Side-chain changes in a nanobody directed at a pyrin domain

A helical surface that places hydrophobic side chains beside charged and amide groups poses a double problem: a binder must cover the nonpolar atoms while leaving the polar ones with either water or a partner. Here the surface belongs to a pyrin domain-containing protein from Cyprinoidei, and the binder is a nanobody. All structures and binding changes described are computational predictions, not observations.

Target sequence: MGIFSLILLVNSLKELLEAELKEFQWHLQKDHECISKSDMEKQNRVKTVDKIMACFRPEEAVKITVDILRKMNQNNLAEQLENKHKKGNV

Starting nanobody: EVQLVESGGRLVRTGGSLRLSCAASGFIDNILIIGWFRQAPGKEREVVAAIRASDGSIWHADFVKGRFTISRDNAKNTVYLQMNSLKPEDTAVYYCAALAVVLIGGDDEFKNYWGQGTQVTVSS

The predicted pose of the binder on its target:
Amino acid sequence: MGIFSLILLVNSLKELLEAELKEFQWHLQKDHECISKSDMEKQNRVKTVDKIMACFRPEEAVKITVDILRKMNQNNLAEQLENKHKKGNV
Amino acid sequence: EVQLVESGGRLVRTGGSLRLSCAASGFIDNILIIGWFRQAPGKEREVVAAIRASDGSIWHADFVKGRFTISRDNAKNTVYLQMNSLKPEDTAVYYCAALAVVLIGGDDEFKNYWGQGTQVTVSS
Repeated sequence: MGIFSLILLVNSLKELLEAELKEFQWHLQKDHECISKSDMEKQNRVKTVDKIMACFRPEEAVKITVDILRKMNQNNLAEQLENKHKKGNV
Repeated sequence: EVQLVESGGRLVRTGGSLRLSCAASGFIDNILIIGWFRQAPGKEREVVAAIRASDGSIWHADFVKGRFTISRDNAKNTVYLQMNSLKPEDTAVYYCAALAVVLIGGDDEFKNYWGQGTQVTVSS
């Protein structure tokens, strides 16, 4: 089921500044074959979430997002996302 | 804008049943997810059940599994929460909520919409 994961991803990516979104997208296309450089070129948050949910199972999508946030030193956001995922809350 | 109006909250006895309604109006074509949250006094708001607009798939939280059922009537733009086997711990304000995609300055953005809530009280 993807509804819960979709809500979590949306909430997390809404907190990123535009420059941080670009960094997130760079890690995303760098680390995962399903997502190409052209997929992320000039894409907004909505398109980014759409691509993640198309490429990964819901639980994977959340874990991937946590991992990237930590690589970016967004440790507060990563912790919040991970905690909400564990608790089954948004 | 999207407007959500809940109704149906009232006092019921333990073991009873209740059906909540959420009427959606405005620019509703862009809703991705619509569903129910609840908040008891002194507790965090929690998701109860949701429907994905694109395919009608549904999700229910584990704490209501087998007791609550979300459904929708697309002709009326209304989402329902059928609540059976009610317990005192189900006492809360129940909120209808929607996640939508809206255009702001020519770009897609996520936006959340909330109703004002409806009180459900389950007595012993």

Numbering runs sequentially along each chain and follows no antibody scheme. Each design is made from, and compared with, the incumbent, meaning the best design so far.

The first design makes the CDR2 change Arg52→Ile, where the arginine rests against target Ile3. It is predicted to bind far worse, and no reliable complex emerges. A hydrophobic neighbor evidently need not call for a hydrophobic residue; arginine's reach or charged tip may matter.

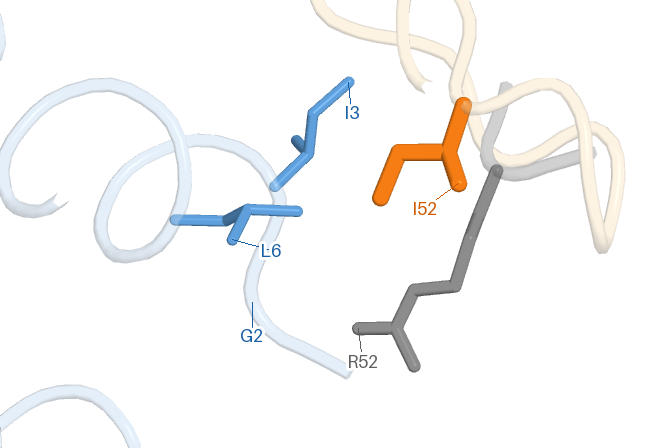
Arg52→Ile, with the old side chain in gray, the new one in orange, and target Gly2, Ile3 and Leu6 in blue. These views use one predicted model apiece and draw its polar contacts as dashes; the text counts only contacts that most of the models share.

Ile58→Pro in CDR2 comes with Ile104→Val in CDR3. Ile58 only grazes target Ile3, and Ile104 has no lasting contact. The pair is predicted to be tolerated, with no clear gain, and is not kept. Pro58 still grazes Ile3 and Val104 finds no partner, suggesting that both positions are peripheral.

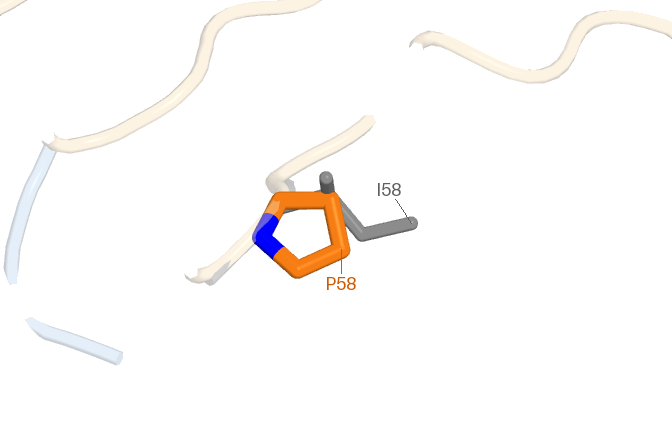
Ile58→Pro, with no target residue near enough to be drawn.

Trp59→Arg and Phe110→Leu replace a CDR2 ring lying on target Met1 and Ile3 and a CDR3 ring lying on target Val10, Val46 and Val49. The calculation strongly disfavors this design and cannot place it with confidence. Lost aromatic surface at either site could be responsible.

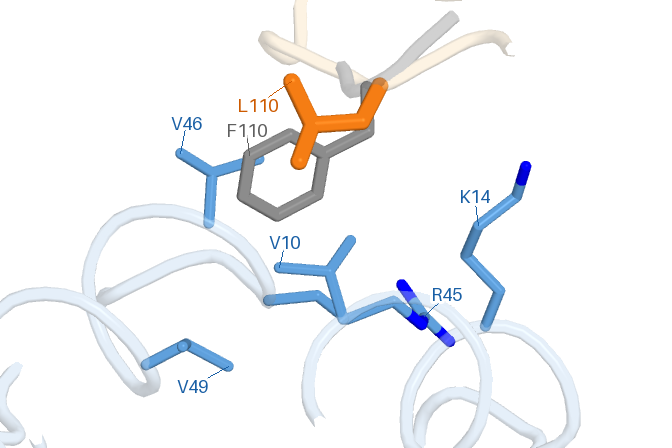
Phe110→Leu among target Val10, Lys14, Arg45, Val46 and Val49.

Next, Asp29→Ser alters a CDR1 residue with no stable partner, while Val101→Glu alters the CDR3 contact with target Val46. Predicted affinity is much lower, and the binding mode is uncertain. Pressing a carboxylate against valine is a plausible cost, though the changes are not separated.

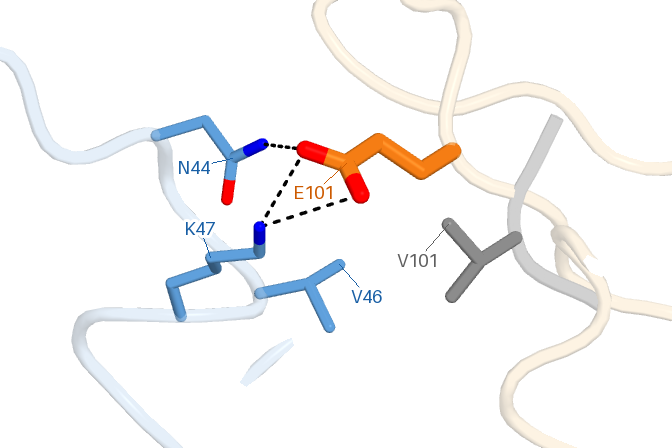
Val101→Glu near target Asn44, Val46 and Lys47.

Ile33 in CDR1 sits against target Ile3 and Leu6. Ile33→Tyr is combined with Val101→Met, again opposite target Val46. Together they are expected to hurt badly, leaving no dependable structure. Both replacements are larger and may crowd contacts suited to compact, branched residues.

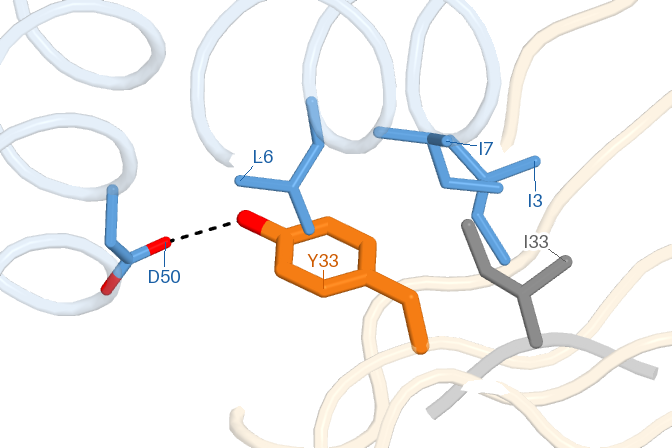
Ile33→Tyr beside target Ile3, Leu6, Ile7 and Asp50.

Ile33→Thr revisits the contact with target Ile3 and Leu6, alongside Asp107→Asn in CDR3, where the aspartate hydrogen-bonds to target Asn44. The combination is predicted to be severely damaging, and the complex is poorly defined. Both changes roughly preserve shape, so threonine's smaller nonpolar surface or the loss of aspartate's charge may be the cause.

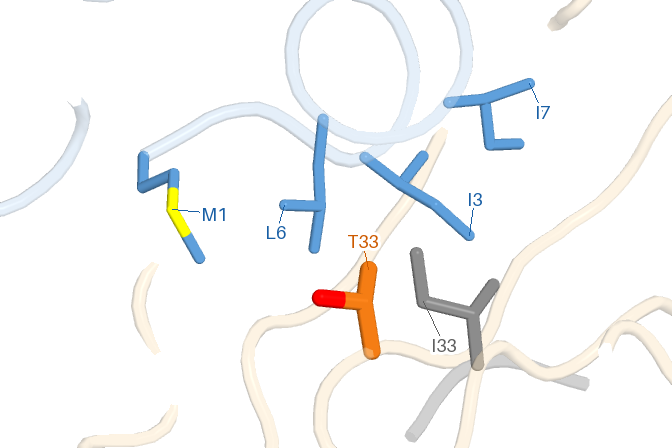
Ile33→Thr with target Met1, Ile3, Leu6 and Ile7.

Ile33→Trp and Trp59→Ile exchange side chains that both meet target Ile3, the former also touching Leu6 and the latter Met1. Binding is predicted to be far worse, with no convincing placement. The binder's composition is unchanged, which suggests that the location of hydrophobic bulk matters.

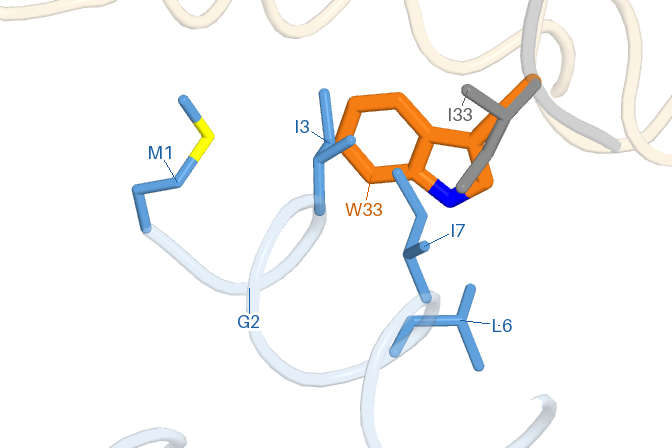
Ile33→Trp, overlaid on the earlier design's pose, with target Met1, Gly2, Ile3, Leu6 and Ile7.

Leu99→Ile moves the branch point of a CDR3 side chain that contacts target Val10. The calculation favors it, and it becomes the incumbent. Ile99 reaches target Ile7 as well as Val10. Elsewhere, binder Leu32 meets target Leu6, binder Ile33 meets target Ile7, and binder Glu109 forms a salt bridge with target Arg45. Branching nearer the backbone probably seats the loop more snugly on the helix.

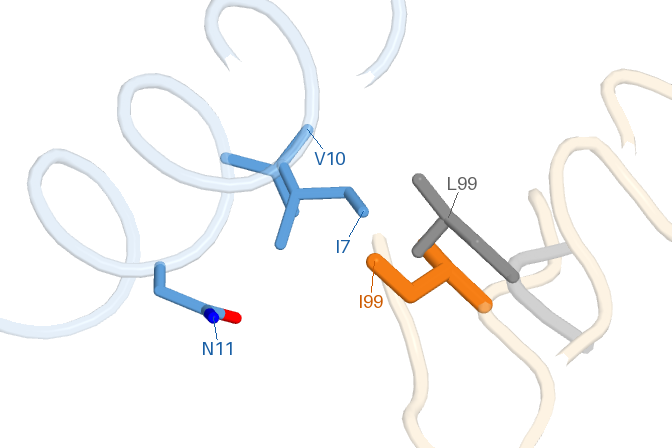
Leu99→Ile next to target Ile7, Val10 and Asn11.

Ala50→Asn enlarges a CDR2 residue that brushes target Ile3 and Ile7, and Asp107→Ser shortens the hydrogen-bond partner of target Asn44. Predicted affinity falls sharply, and no trustworthy arrangement results. An amide may sit poorly among isoleucines, or serine may fail to reach Asn44.

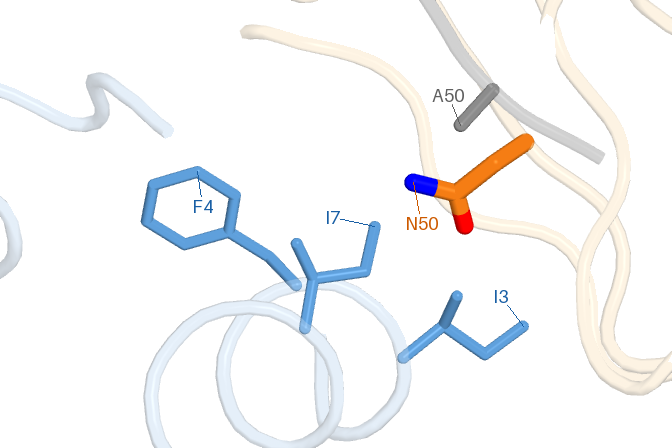
Ala50→Asn near target Ile3, Phe4 and Ile7.

Asn30→Ser, at a CDR1 position without a persistent contact, accompanies Arg52→Lys, where arginine lies on target Ile3. This design is predicted to bind better, and both changes carry forward. Lys52 keeps the Ile3 contact, and Ser30 remains unengaged. Binder Asp108 gains a salt bridge to target Lys47, while that from binder Glu109 to target Arg45 disappears. These contacts do not clearly explain the gain, but the contrast with isoleucine suggests that position 52 suits a long, positive side chain.

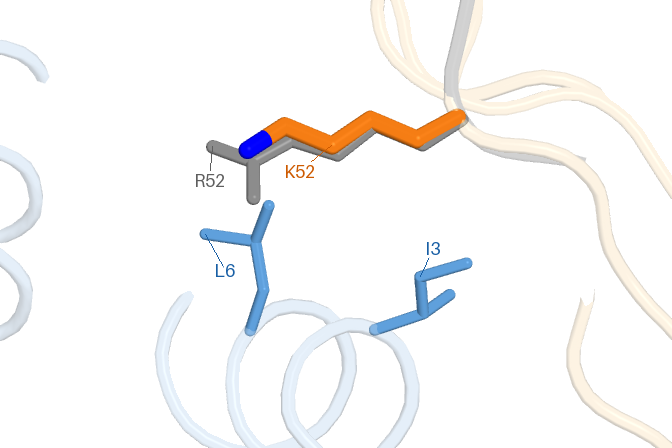
Arg52→Lys beside target Ile3 and Leu6.

Glu109→Phe and Phe110→Asp reverse the order of an acid and a ring. Glu109 now only skims target Arg45 and Val46, whereas Phe110 nestles among target Val10, Lys14, Arg45, Val46 and Val49. The reversal is heavily disfavored by the calculation, which finds no secure binding mode. A likely cost is stripping water from aspartate among the valines, though Phe109 may contribute.

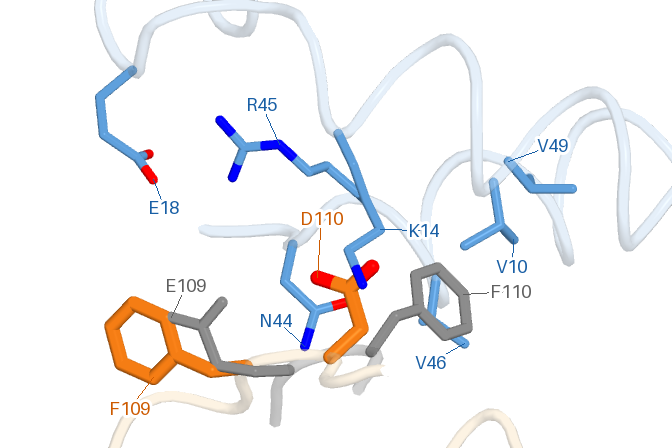
Glu109→Phe and Phe110→Asp with target Val10, Lys14, Glu18, Asn44, Arg45, Val46 and Val49.

In the following design, Ile33→Leu reshapes the contact with target Ile3, Leu6 and Ile7, and Ala50→Gly removes a methyl group lightly touching Ile3 and Ile7. The pair is expected to hurt greatly. Both positions lose Ile7, and binder framework residue Val47 gains target Phe4 but gives up its packing and backbone hydrogen bond with target Asn89. Poorer coverage of Ile7 may loosen the wider fit.

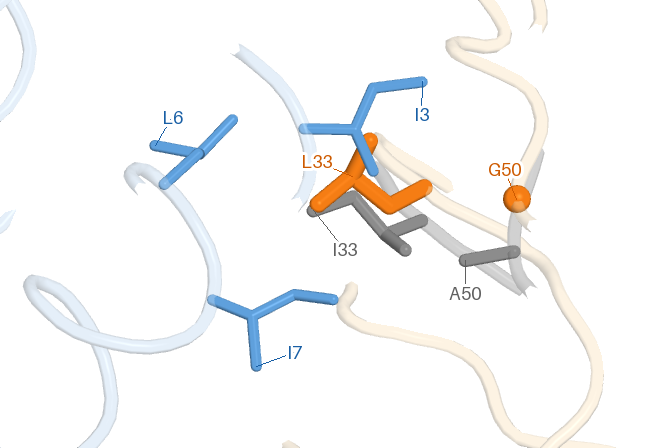
Ile33→Leu and Ala50→Gly opposite target Ile3, Leu6 and Ile7.

Ile58→Pro, at the fringe of target Ile3, returns with Val101→Leu, whose valine rests on target Val46. Predicted affinity is far lower, and the binder's position is unresolved. Because Pro58 is tolerated in an earlier background, suspicion falls on leucine, which may be too long here.

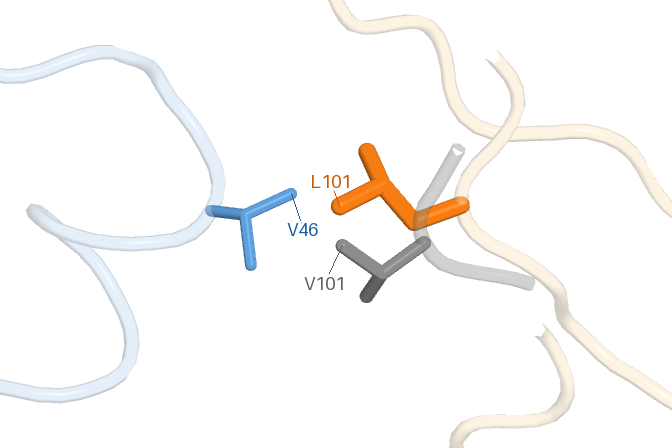
Val101→Leu beside target Val46.

Ile99→Phe puts a ring where isoleucine contacts target Ile7 and Val10. This change is predicted to be highly damaging, with no credible complex. The rigid ring probably fits poorly where a branched aliphatic group sits well.

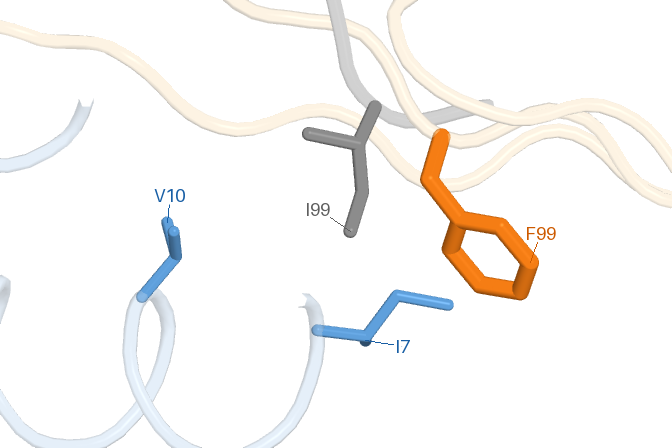
Ile99→Phe with target Ile7 and Val10.

Leu32→Arg replaces a CDR1 contact with target Leu6, and Glu109→Asp shortens the acid that skims target Arg45 and Val46. The design is predicted to be advantageous and takes over as incumbent. Arg32 forms a salt bridge with target Asp50, as does Asp109 with target Arg45, and binder Asn112 hydrogen-bonds to target Asn11. Binder Val47 loses its packing against target Asn89, and binder Asp108 its bridge to target Lys47. Better charge pairing plausibly outweighs these losses, although neither change can be credited alone.

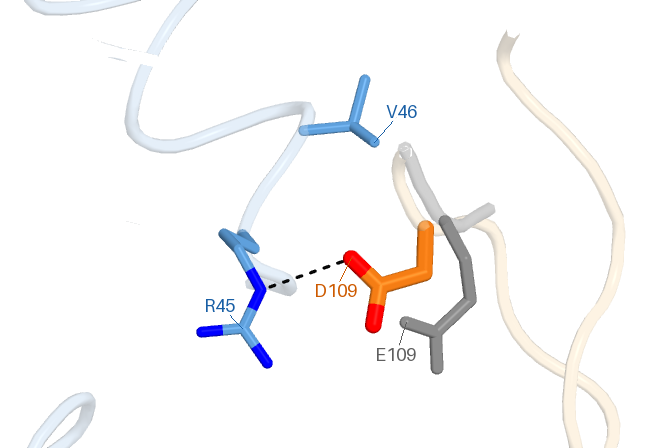
Glu109→Asp near target Arg45 and Val46.

Ser57→Tyr enlarges a CDR2 residue in marginal contact with target Ile3. The variant is predicted to bind much worse. The nanobody shifts, bringing its Tyr57 against target Arg57 and Pro58, its Phe37 against target Phe4, and its Lys52 into a hydrogen bond with the backbone of target Met53. Binder Phe37 and Val47 leave target Val90, and binder Ile99 leaves target Val10. The ring seems to find room only at the expense of the established interface.

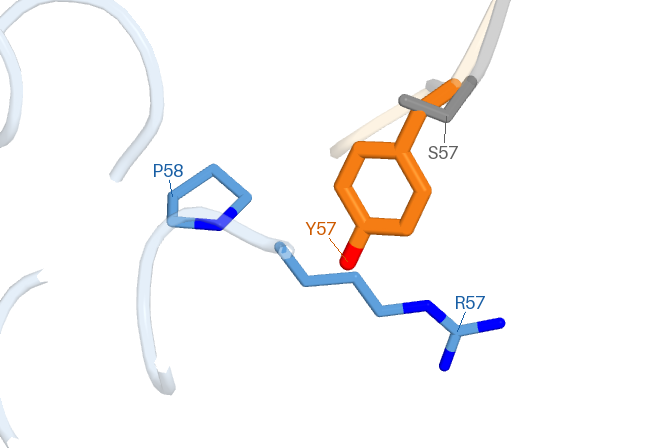
Ser57→Tyr with target Arg57 and Pro58, the old binder overlaid on the new pose.

Arg32→Lys changes the salt-bridge partner of target Asp50, while Phe110→Leu replaces the ring amid target Val10, Lys14, Arg45, Val46 and Val49. The calculation disfavors the pair by a wide margin. Lys32 retains the bridge, and binder Asp108 gains a backbone hydrogen bond to target Asn44, but Leu110 loses Arg45 and Val49. An underfilled pocket is the likelier explanation, though a cost from lysine cannot be excluded.

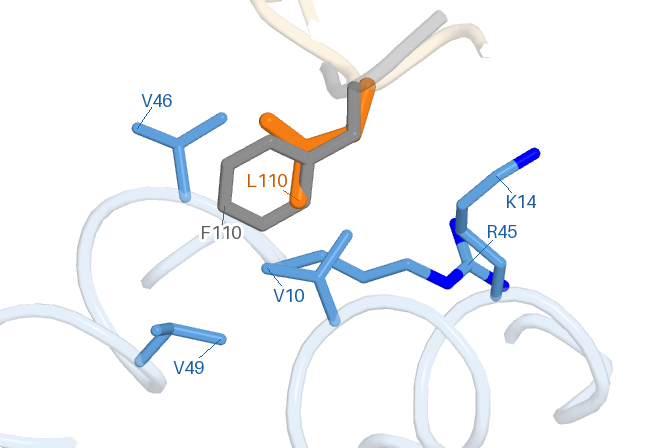
Phe110→Leu surrounded by target Val10, Lys14, Arg45, Val46 and Val49.

Ile99→Tyr, at the contact with target Ile7 and Val10, is paired with Asn112→Gln, which lengthens the amide bonded to target Asn11. Predicted affinity is lower, so the incumbent stands. Tyr99 keeps the hydrophobic contacts and hydrogen-bonds to Asn11, while Gln112 merely brushes target Asn11 and Lys14. Tyrosine's hydrogen bond may partly offset an awkward ring, making the loss milder than with phenylalanine, but the accompanying change clouds that comparison.

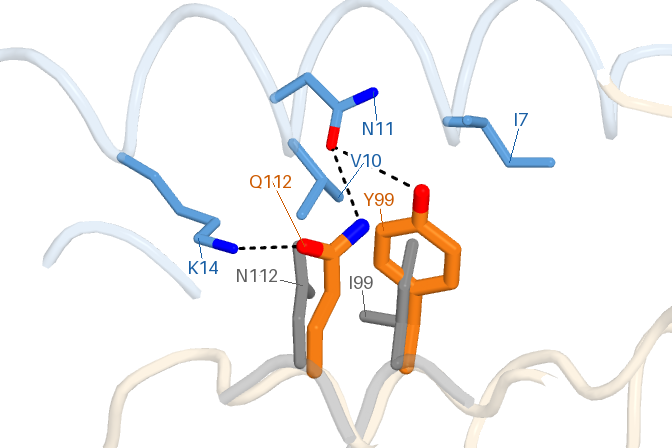
Ile99→Tyr and Asn112→Gln with target Ile7, Val10, Asn11 and Lys14.

The best design overall carries Asn30→Ser, Leu32→Arg, Arg52→Lys, Leu99→Ile and Glu109→Asp. It is predicted to bind far better than the start, with a confidently modelled interface.

Final nanobody: EVQLVESGGRLVRTGGSLRLSCAASGFIDSIRIIGWFRQAPGKEREVVAAIKASDGSIWHADFVKGRFTISRDNAKNTVYLQMNSLKPEDTAVYYCAAIAVVLIGGDDDFKNYWGQGTQVTVSS

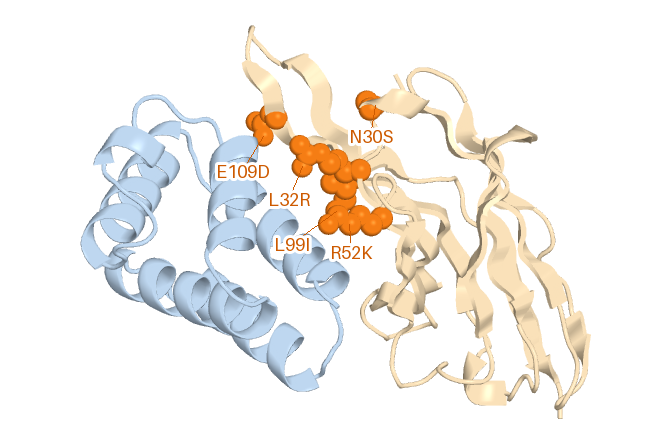
The final complex, with the target in pale blue, the binder in pale orange, and side chains that differ from the start as orange spheres.

Against this target, the predictions favor a closely fitted hydrophobic center. Beta-branched binder residues supply much of it: Ile33 on target Leu6 and Ile7, Ile99 on target Ile7 and Val10, and Val101 on target Val46. Rings appear best placed at binder Phe110, among target Val10, Val46 and Val49, and at Trp59, over target Ile3 and Phe4. A long, positive residue at binder position 52 also covers Ile3, while framework Phe37 and Val47 hold target Val90.

Around that center, the predictions favor matched polar groups, with binder Arg32, Asp107, Asp109 and Asn112 facing target Asp50, Asn44, Arg45 and Asn11, respectively. They argue most directly against isoleucine at binder position 52, tyrosine at 57 and phenylalanine at 99. Less certainly, because the evidence comes from paired changes, they discourage replacing Ile33, Ala50, Trp59 or Asp107, putting a longer or charged residue at 101, and removing the ring at 110.